The target is a PadR N-terminal domain-containing transcription regulator from Alphaproteobacteria.

Target sequence: MKRNRPLSSQAQDLLAILASAPNDWCYGYELMKATGIKSGTLYPVLMRLDERGLLESKWTPPDVEGKPPRHAYRLTDAGLKAAREVKASSPTLTSFKEQTA

Starting nanobody, numbered sequentially along the chain: QVQLQESGGGLVQAGGSLRLSCAASGSSISDYYAGWYRQAPGKQREFVAISGNGKTIYAGSVKGRFTISRDNAKNTVYLQMNSLEPEDTAVYYCNVADDENEYWGQGTQVTVSA

Here is the predicted structure of the unmutated complex.
């Protein structure tokens, strides 16, 4: 069984954002906008989530011919389970997604 | 605490190559994700490459042209930049990070002329 360390608050924020659209592939710039996490922190956190088996990634073809491919991210089943166990307490997520209660 | 010093920047013609170095002191970088980022004037800093735990990720715009590597014995991270284009002109920053800490160098200027 893999060693499980407590996830940082930034990792928890990323799990929550990715879990809000679990069937969609997300790009780094979208994740930065949604969480406020800067690129120098975002990419190490993404790599740690992948190392723990919580995240998967792939290269996607460019939307426009001649543009570079993009690296996309999505939760694994284990990642989605981990996201459910994290308290969803981000005010940004609440205001971003709508008032649902 | 980790201190980082970049070197190897300069002026190069389009199509040329440069190799950036990032020497670390204070701690071994083998326990960190090491990466390169860049910032062109008037633009936000953007991701270039990151390496750690046997994995490497590149920005799409540099994939196939740039190669990140490490020399653990020298505690140094490299960025080999080939087929340079004017759009690659920027200040390049070295970064190391783990779960709790991130450290940055001062940056090195790369200028690619047509």
């Amino acid at each position: 069984m893999k060693r499980n360390r407590p996830l940082s608050s930034q990792a928890q924020d990323l799990l929550a954002i990715l879990a809000s659209a679990p069937n969609d592939w997300c790009y780094g710039y979208e994740l930065m906008k949604a969480t406020g996490i800067k690129s120098g922190t975002l990419y190490p956190v993404l790599m740690r989530l992948d190392e723990r088996g919580l995240l998967e990634s792939k290269w996607t073809p460019p939307d426009v011919e001649g543009k570079p491919p993009r690296h996309a991210y999505r939760l694994t089943d284990a990642g989605l389970k981990a996201a459910r166990e994290v308290k969803a307490s981000s005010p940004t997520l609440t205001s971003f997604k709508e008032q649902t209660a | 605490q980790v201190q980082l010093q970049e070197s190897g920047g300069g002026l190069v013609q389009a199509g040329g190559s440069l190799r950036l170095s990032c020497a670390a002191s204070g701690s071994s970088i083998s326990d960190y994700y090491a990466g390169w980022y860049r910032q062109a004037p008037g633009k936000q800093r953007e991701f270039v490459a990151i390496s750690g735990n046997g994995k490497t990720i590149y920005a799409g715009s540099v994939k196939g042209r740039f190669t990140i590597s490490r020399d653990n014995a020298k505690n140094t991270v490299y960025l080999q930049m080939n087929s340079l284009e004017p759009e690659d002109t920027a200040v390049y920053y070295c970064n190391v990070a783990d779960d709790e800490n991130e450290y940055w160098g001062q940056g090195t200027q790369v200028t690619v002329s047509a």

All structures and changes in binding described here were computed, not measured.

The first trial, K55N in the binder's CDR2, came out far ahead of the starting design in the prediction. The lysine had formed a salt bridge with target D50. The shorter asparagine hydrogen-bonded to D50 and to the backbone of target M47, while packing against M47 and E51. Binder Y33, N53 and I57 also gained contacts. A compact amide that fitted closely against the target helix was apparently worth more than a charge on a long, flexible chain. This design became the running best.

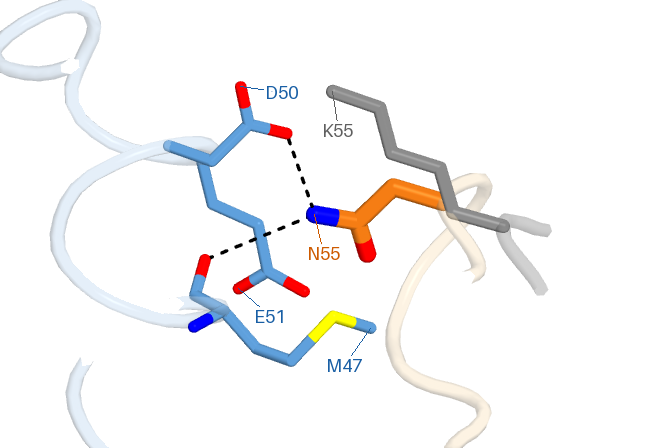
K55N is shown with target M47, D50 and E51, with the old side chain gray, the new one orange and target residues blue. Only one of the repeated predictions is pictured each time, with dashes for its possible hydrogen bonds; the text goes by what most predictions agree on, which may be fewer bonds.

G54T, at the neighboring position, scored above the running best and was carried forward. The glycine had made no steady contact, and the threonine only grazed target E51, while binder N53 lost a backbone hydrogen bond to that residue. These contacts did not explain the gain, although replacing glycine may have stiffened the loop.

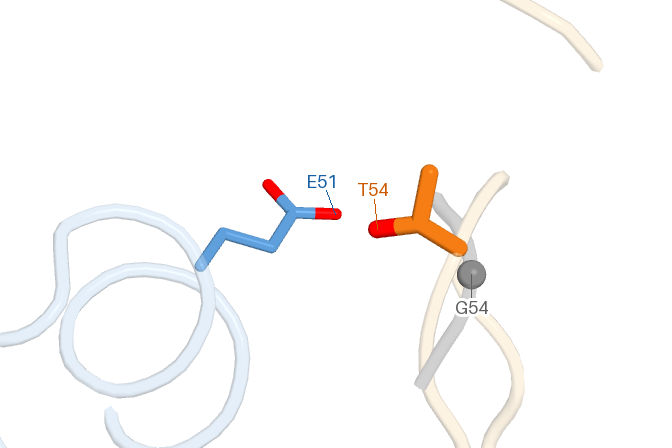
G54T is shown with target E51.

The third trial, I50M in CDR2, was computed to be unfavorable and was dropped. Methionine packed on the same target residues as isoleucine, Y43, P44 and M47, but binder I57 lost its contact with Y43, and binder E102 lost its hydrogen bond to target T41. The more rigid, branched isoleucine may have seated the binder better on this hydrophobic patch.

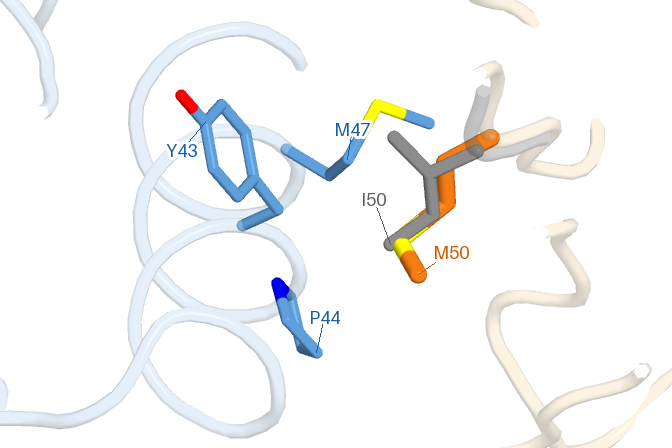
I50M is shown with target Y43, P44 and M47.

T56W, also in CDR2, scored about level with the running best and was not kept. Both threonine and tryptophan merely brushed target M47, so the large ring added no useful packing.

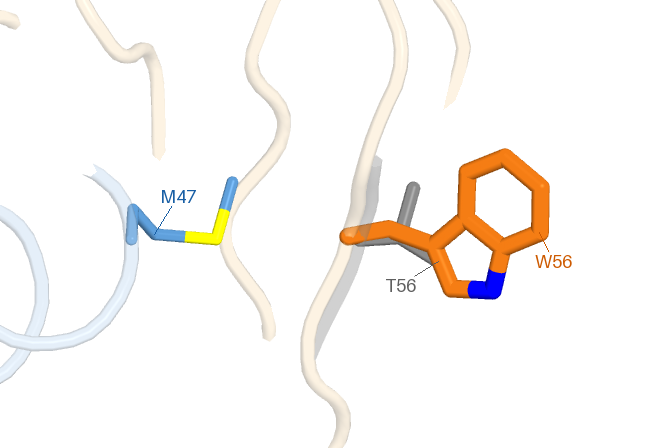
T56W is shown with target M47.

With N55Y, the design fell far behind in the prediction. The asparagine had hydrogen-bonded to target D50 and the M47 backbone, whereas the tyrosine variant could not be placed on the target with confidence. The ring was probably too bulky for this close approach to the helix, and N55 stayed.

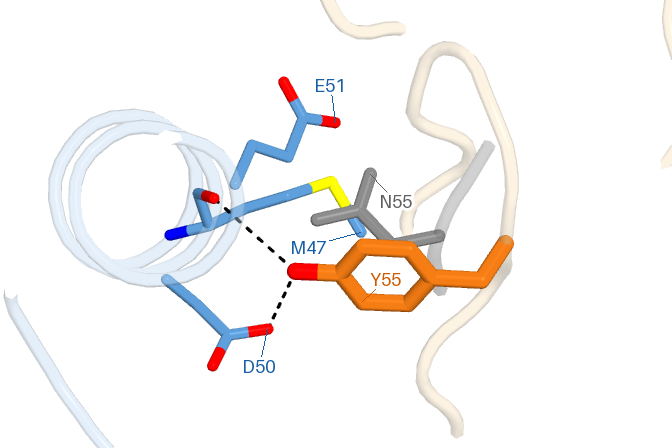
N55Y is shown with target M47, D50 and E51.

The sixth trial, Y33Q in CDR1, was far inferior by the score. The tyrosine had lain against target P44, M47, R48 and E51 and hydrogen-bonded to E51. No reliable binding arrangement emerged with glutamine, which can form hydrogen bonds but lacks the broad, flat surface that presumably anchored this region. The mutation was discarded.

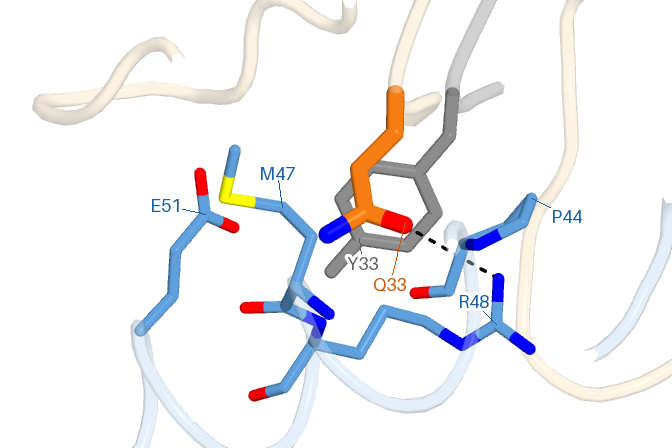
Y33Q is shown with target P44, M47, R48 and E51.

D99W in CDR3 was expected to give a weaker binder and was not retained. The aspartate had packed on target R48 and formed a salt bridge with it. Tryptophan touched R48 and reached target R5 and P6, but the salt bridge disappeared, as did the hydrogen bond from binder E102 to target T41. The wider packing apparently did not repay these losses.

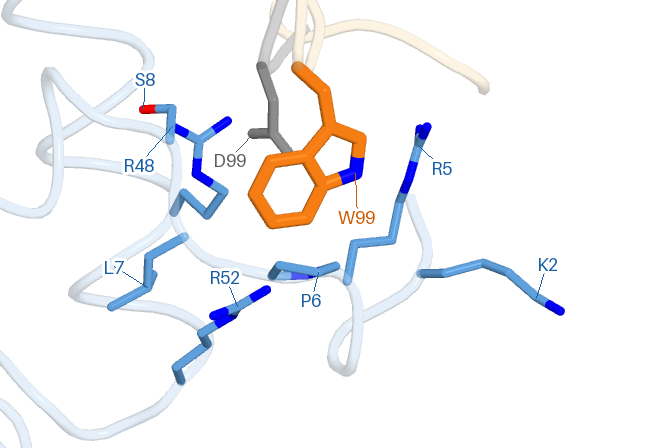
D99W is shown with target K2, R5, P6, L7, S8, R48 and R52.

The eighth trial, N55R, scored far below the running best and was set aside. Arginine formed a salt bridge with target D50, as the original lysine had, but gave up the asparagine's contacts with M47 and E51. Binder N53 gained contacts with target E51, while binder I57 lost its packing on target Y43. As in the first trial, a close fit seemed to matter more here than complementary charge.

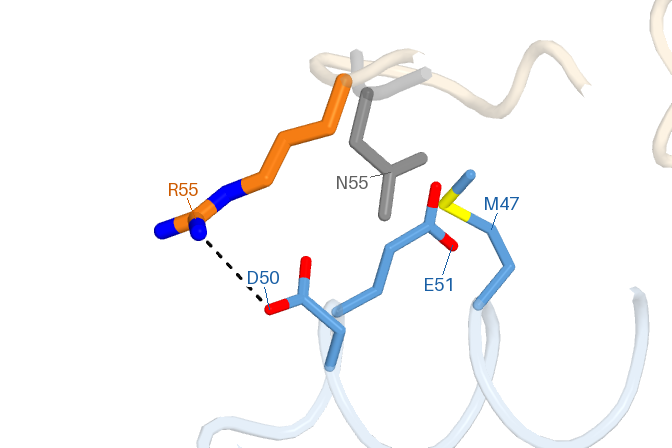
N55R is shown with target M47, D50 and E51.

The ninth trial combined S51M and T56W in CDR2 with E102Q in CDR3, and was superior by the score. Binder positions 51 and 56 made only glancing contact with target M47, before and after, and Q102 kept the glutamate's hydrogen bond to target T41. That bond therefore did not need a charged partner, but the contacts at these positions left the gain unexplained. T56W alone had been neutral and the other mutations were not isolated, so none could be credited individually. All three entered the running best.

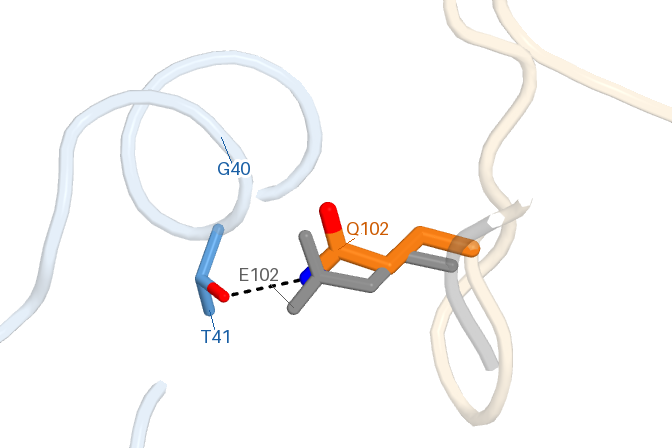
E102Q is shown with target G40 and T41.

Y33N came out behind this new running best in the prediction and was dropped. The tyrosine by now packed on target M1 as well as P44, M47, R48 and E51. Asparagine retained only the M47 contact and made no hydrogen bond to E51. As with glutamine, an amide seemed unable to cover the surface that the ring had spanned.

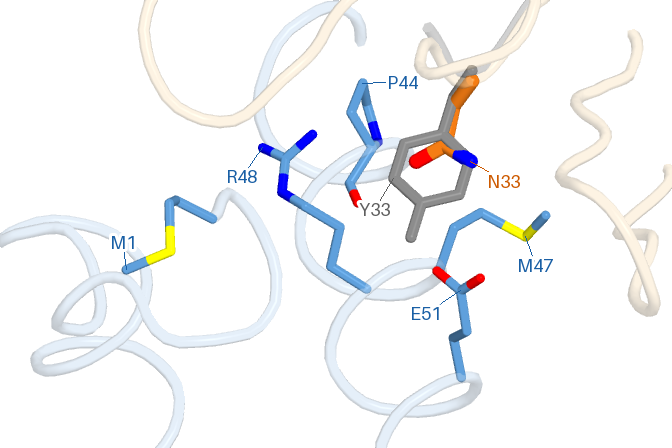
Y33N is shown with target M1, P44, M47, R48 and E51.

The eleventh trial applied N55Y to the updated design, and it was computed to be highly unfavorable. In place of the asparagine's hydrogen bonds to target M47 and D50, there was again no trustworthy model of the complex. The intervening mutations had apparently made no room for the ring, and N55 remained.

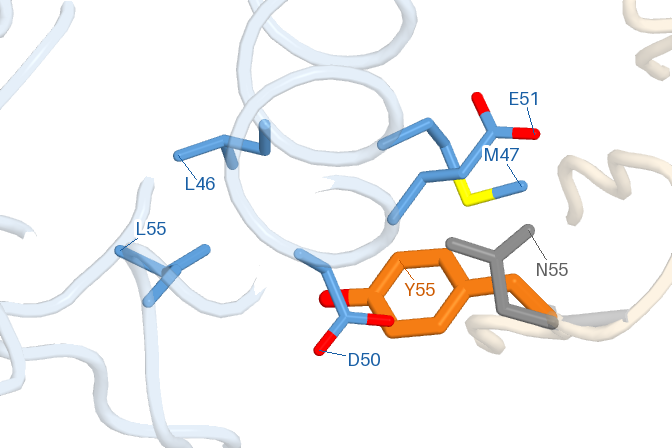
N55Y, laid onto the earlier design's pose, is shown with target L46, M47, D50, E51 and L55.

D98R in CDR3 left the prediction essentially unchanged and was not adopted. Neither side chain held a steady contact with the target, which probably explained why even a charge reversal mattered so little.

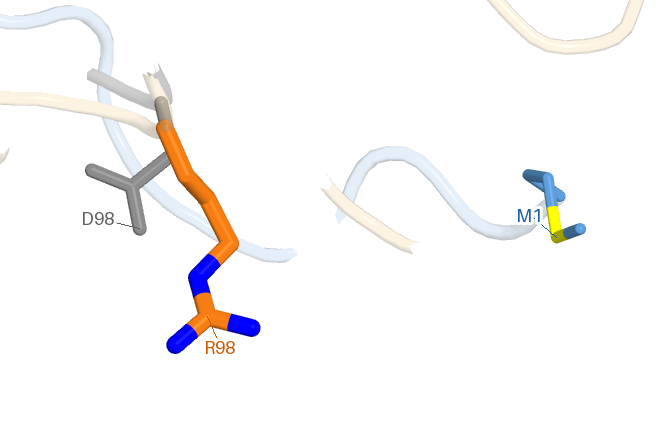
D98R is shown with target M1.

The thirteenth trial, Y33I with G52S and E100K, was expected to be a much weaker binder and was discarded. Isoleucine still packed on target P44, M47 and R48, but lost M1 and E51. Binder S52 gained a hydrogen bond to target E51, and binder N55 shifted its hydrogen bonding from M47 and D50 to E51 as well. In CDR3, E100 had formed a salt bridge with target R5, and lysine put a like charge there instead. The lost ring, the rearranged CDR2 and the repulsion could all have contributed.

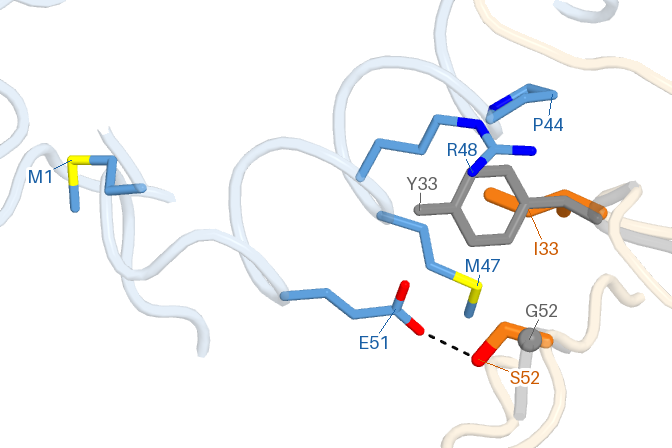
Y33I and G52S are shown with target M1, P44, M47, R48 and E51.

N55L scored below the running best and was not kept. Leucine, close to asparagine in size, packed on target M47 and D50 but could not hydrogen-bond to either. Elsewhere, binder I57 and Y58 gained packing on target Y73 and W59, respectively, and binder S61 lost target P68. The setback was smaller than with tyrosine or arginine, suggesting that compact size supplied part of the asparagine's value and its amide supplied more.

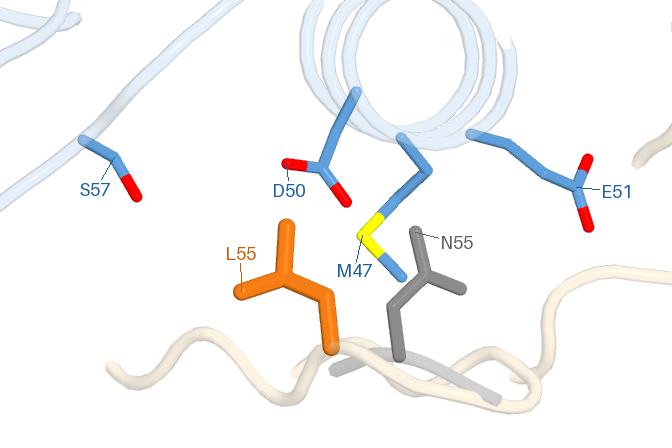
N55L is shown with target M47, D50, E51 and S57.

Together, N55D, Y58W and Q102S came out far behind in the prediction and were dropped. Aspartate made no steady contact, plausibly because it lacked the amide's hydrogen-bond donor and faced the acidic target D50 and E51. Serine lost the bond to target T41 and only skimmed G40. Binder Y58 had lightly touched target W59 and H71, whereas tryptophan packed on L46, M47, D50, H71 and Y73. This broad new contact did not rescue the combination, although its separate effect was unknown.

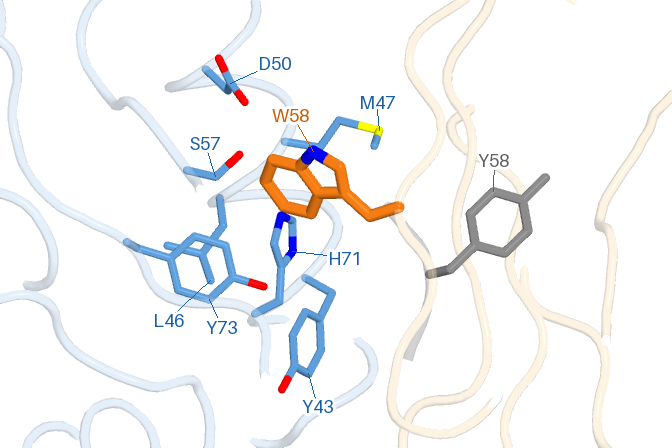
Y58W is shown with target Y43, L46, M47, D50, S57, H71 and Y73.

The sixteenth trial, I50P with G52A and I57Y, was far inferior by the score and was not carried forward. The two isoleucines had shared target Y43 and M47, with I50 also reaching P44 and I57 reaching H71, while G52 had just grazed M47. The variant gave no dependable model of the complex. Proline may have distorted the backbone, or the larger residues may have crowded the interface, but the causes could not be separated.

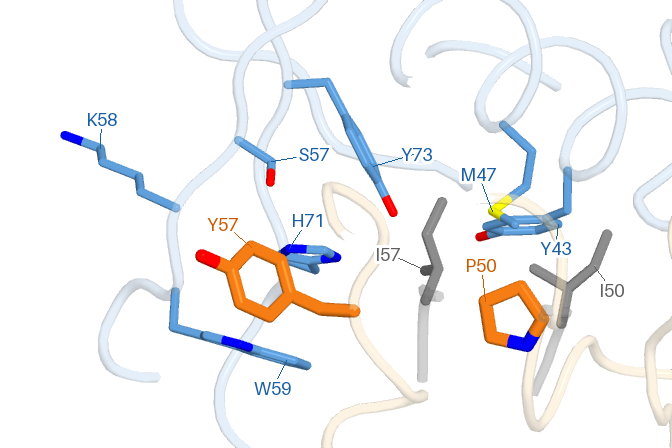
I57Y and I50P, laid onto the earlier design's pose, are shown with target Y43, M47, S57, K58, W59, H71 and Y73.

D98M scored on a par with the running best, which stayed as it was. Like aspartate and arginine, methionine found no lasting partner on the target, consistent with a side chain that contributed little to the interface.

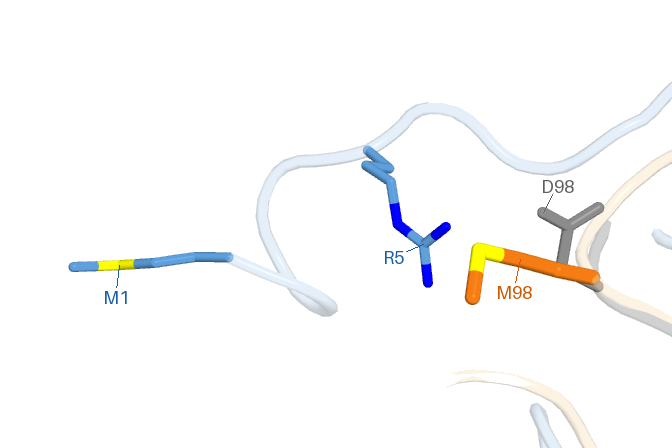
D98M is shown with target M1 and R5.

The best design overall came from the ninth trial and carried S51M, G54T, K55N, T56W and E102Q. Its interface was modelled with confidence, and it was expected to be a much stronger binder than the starting nanobody.

Final sequence: QVQLQESGGGLVQAGGSLRLSCAASGSSISDYYAGWYRQAPGKQREFVAIMGNTNWIYAGSVKGRFTISRDNAKNTVYLQMNSLEPEDTAVYYCNVADDENQYWGQGTQVTVSA

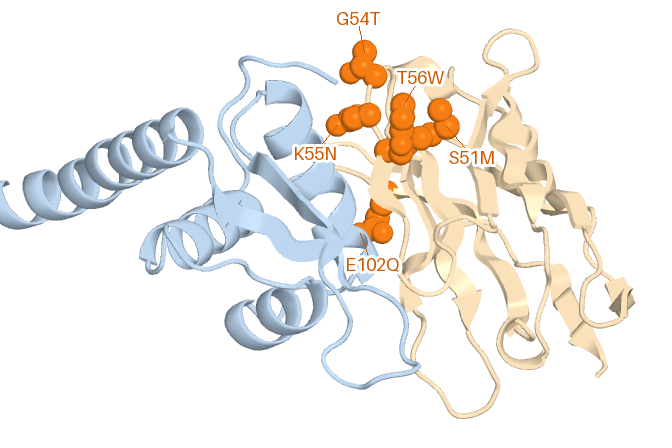
The final complex is shown with the target pale blue, the binder pale orange and the side chains that differ from the start as orange spheres.

The predictions favored a binder fitted closely to the target's helical surface from S39 to E51. At binder position 55, they preferred a small, neutral amide that hydrogen-bonded to target D50 and the M47 backbone. At position 33, they preferred tyrosine, with its ring spread over target P44, M47 and R48 and its hydroxyl available to E51. The branched hydrophobic side chains of binder I50 and I57 covered target Y43 and M47, supported by framework Y37, F47 and W104. In CDR3, the favored design paired acidic D99 and E100 with target R48 and R5, and used Q102 to reach T41. Positions 56 and 98 tolerated the substitutions tried. The predictions argued against long, basic, aromatic or purely hydrophobic residues at 55, loss of the ring at 33, methionine at 50, and trading the salt bridge at 99 for bulk.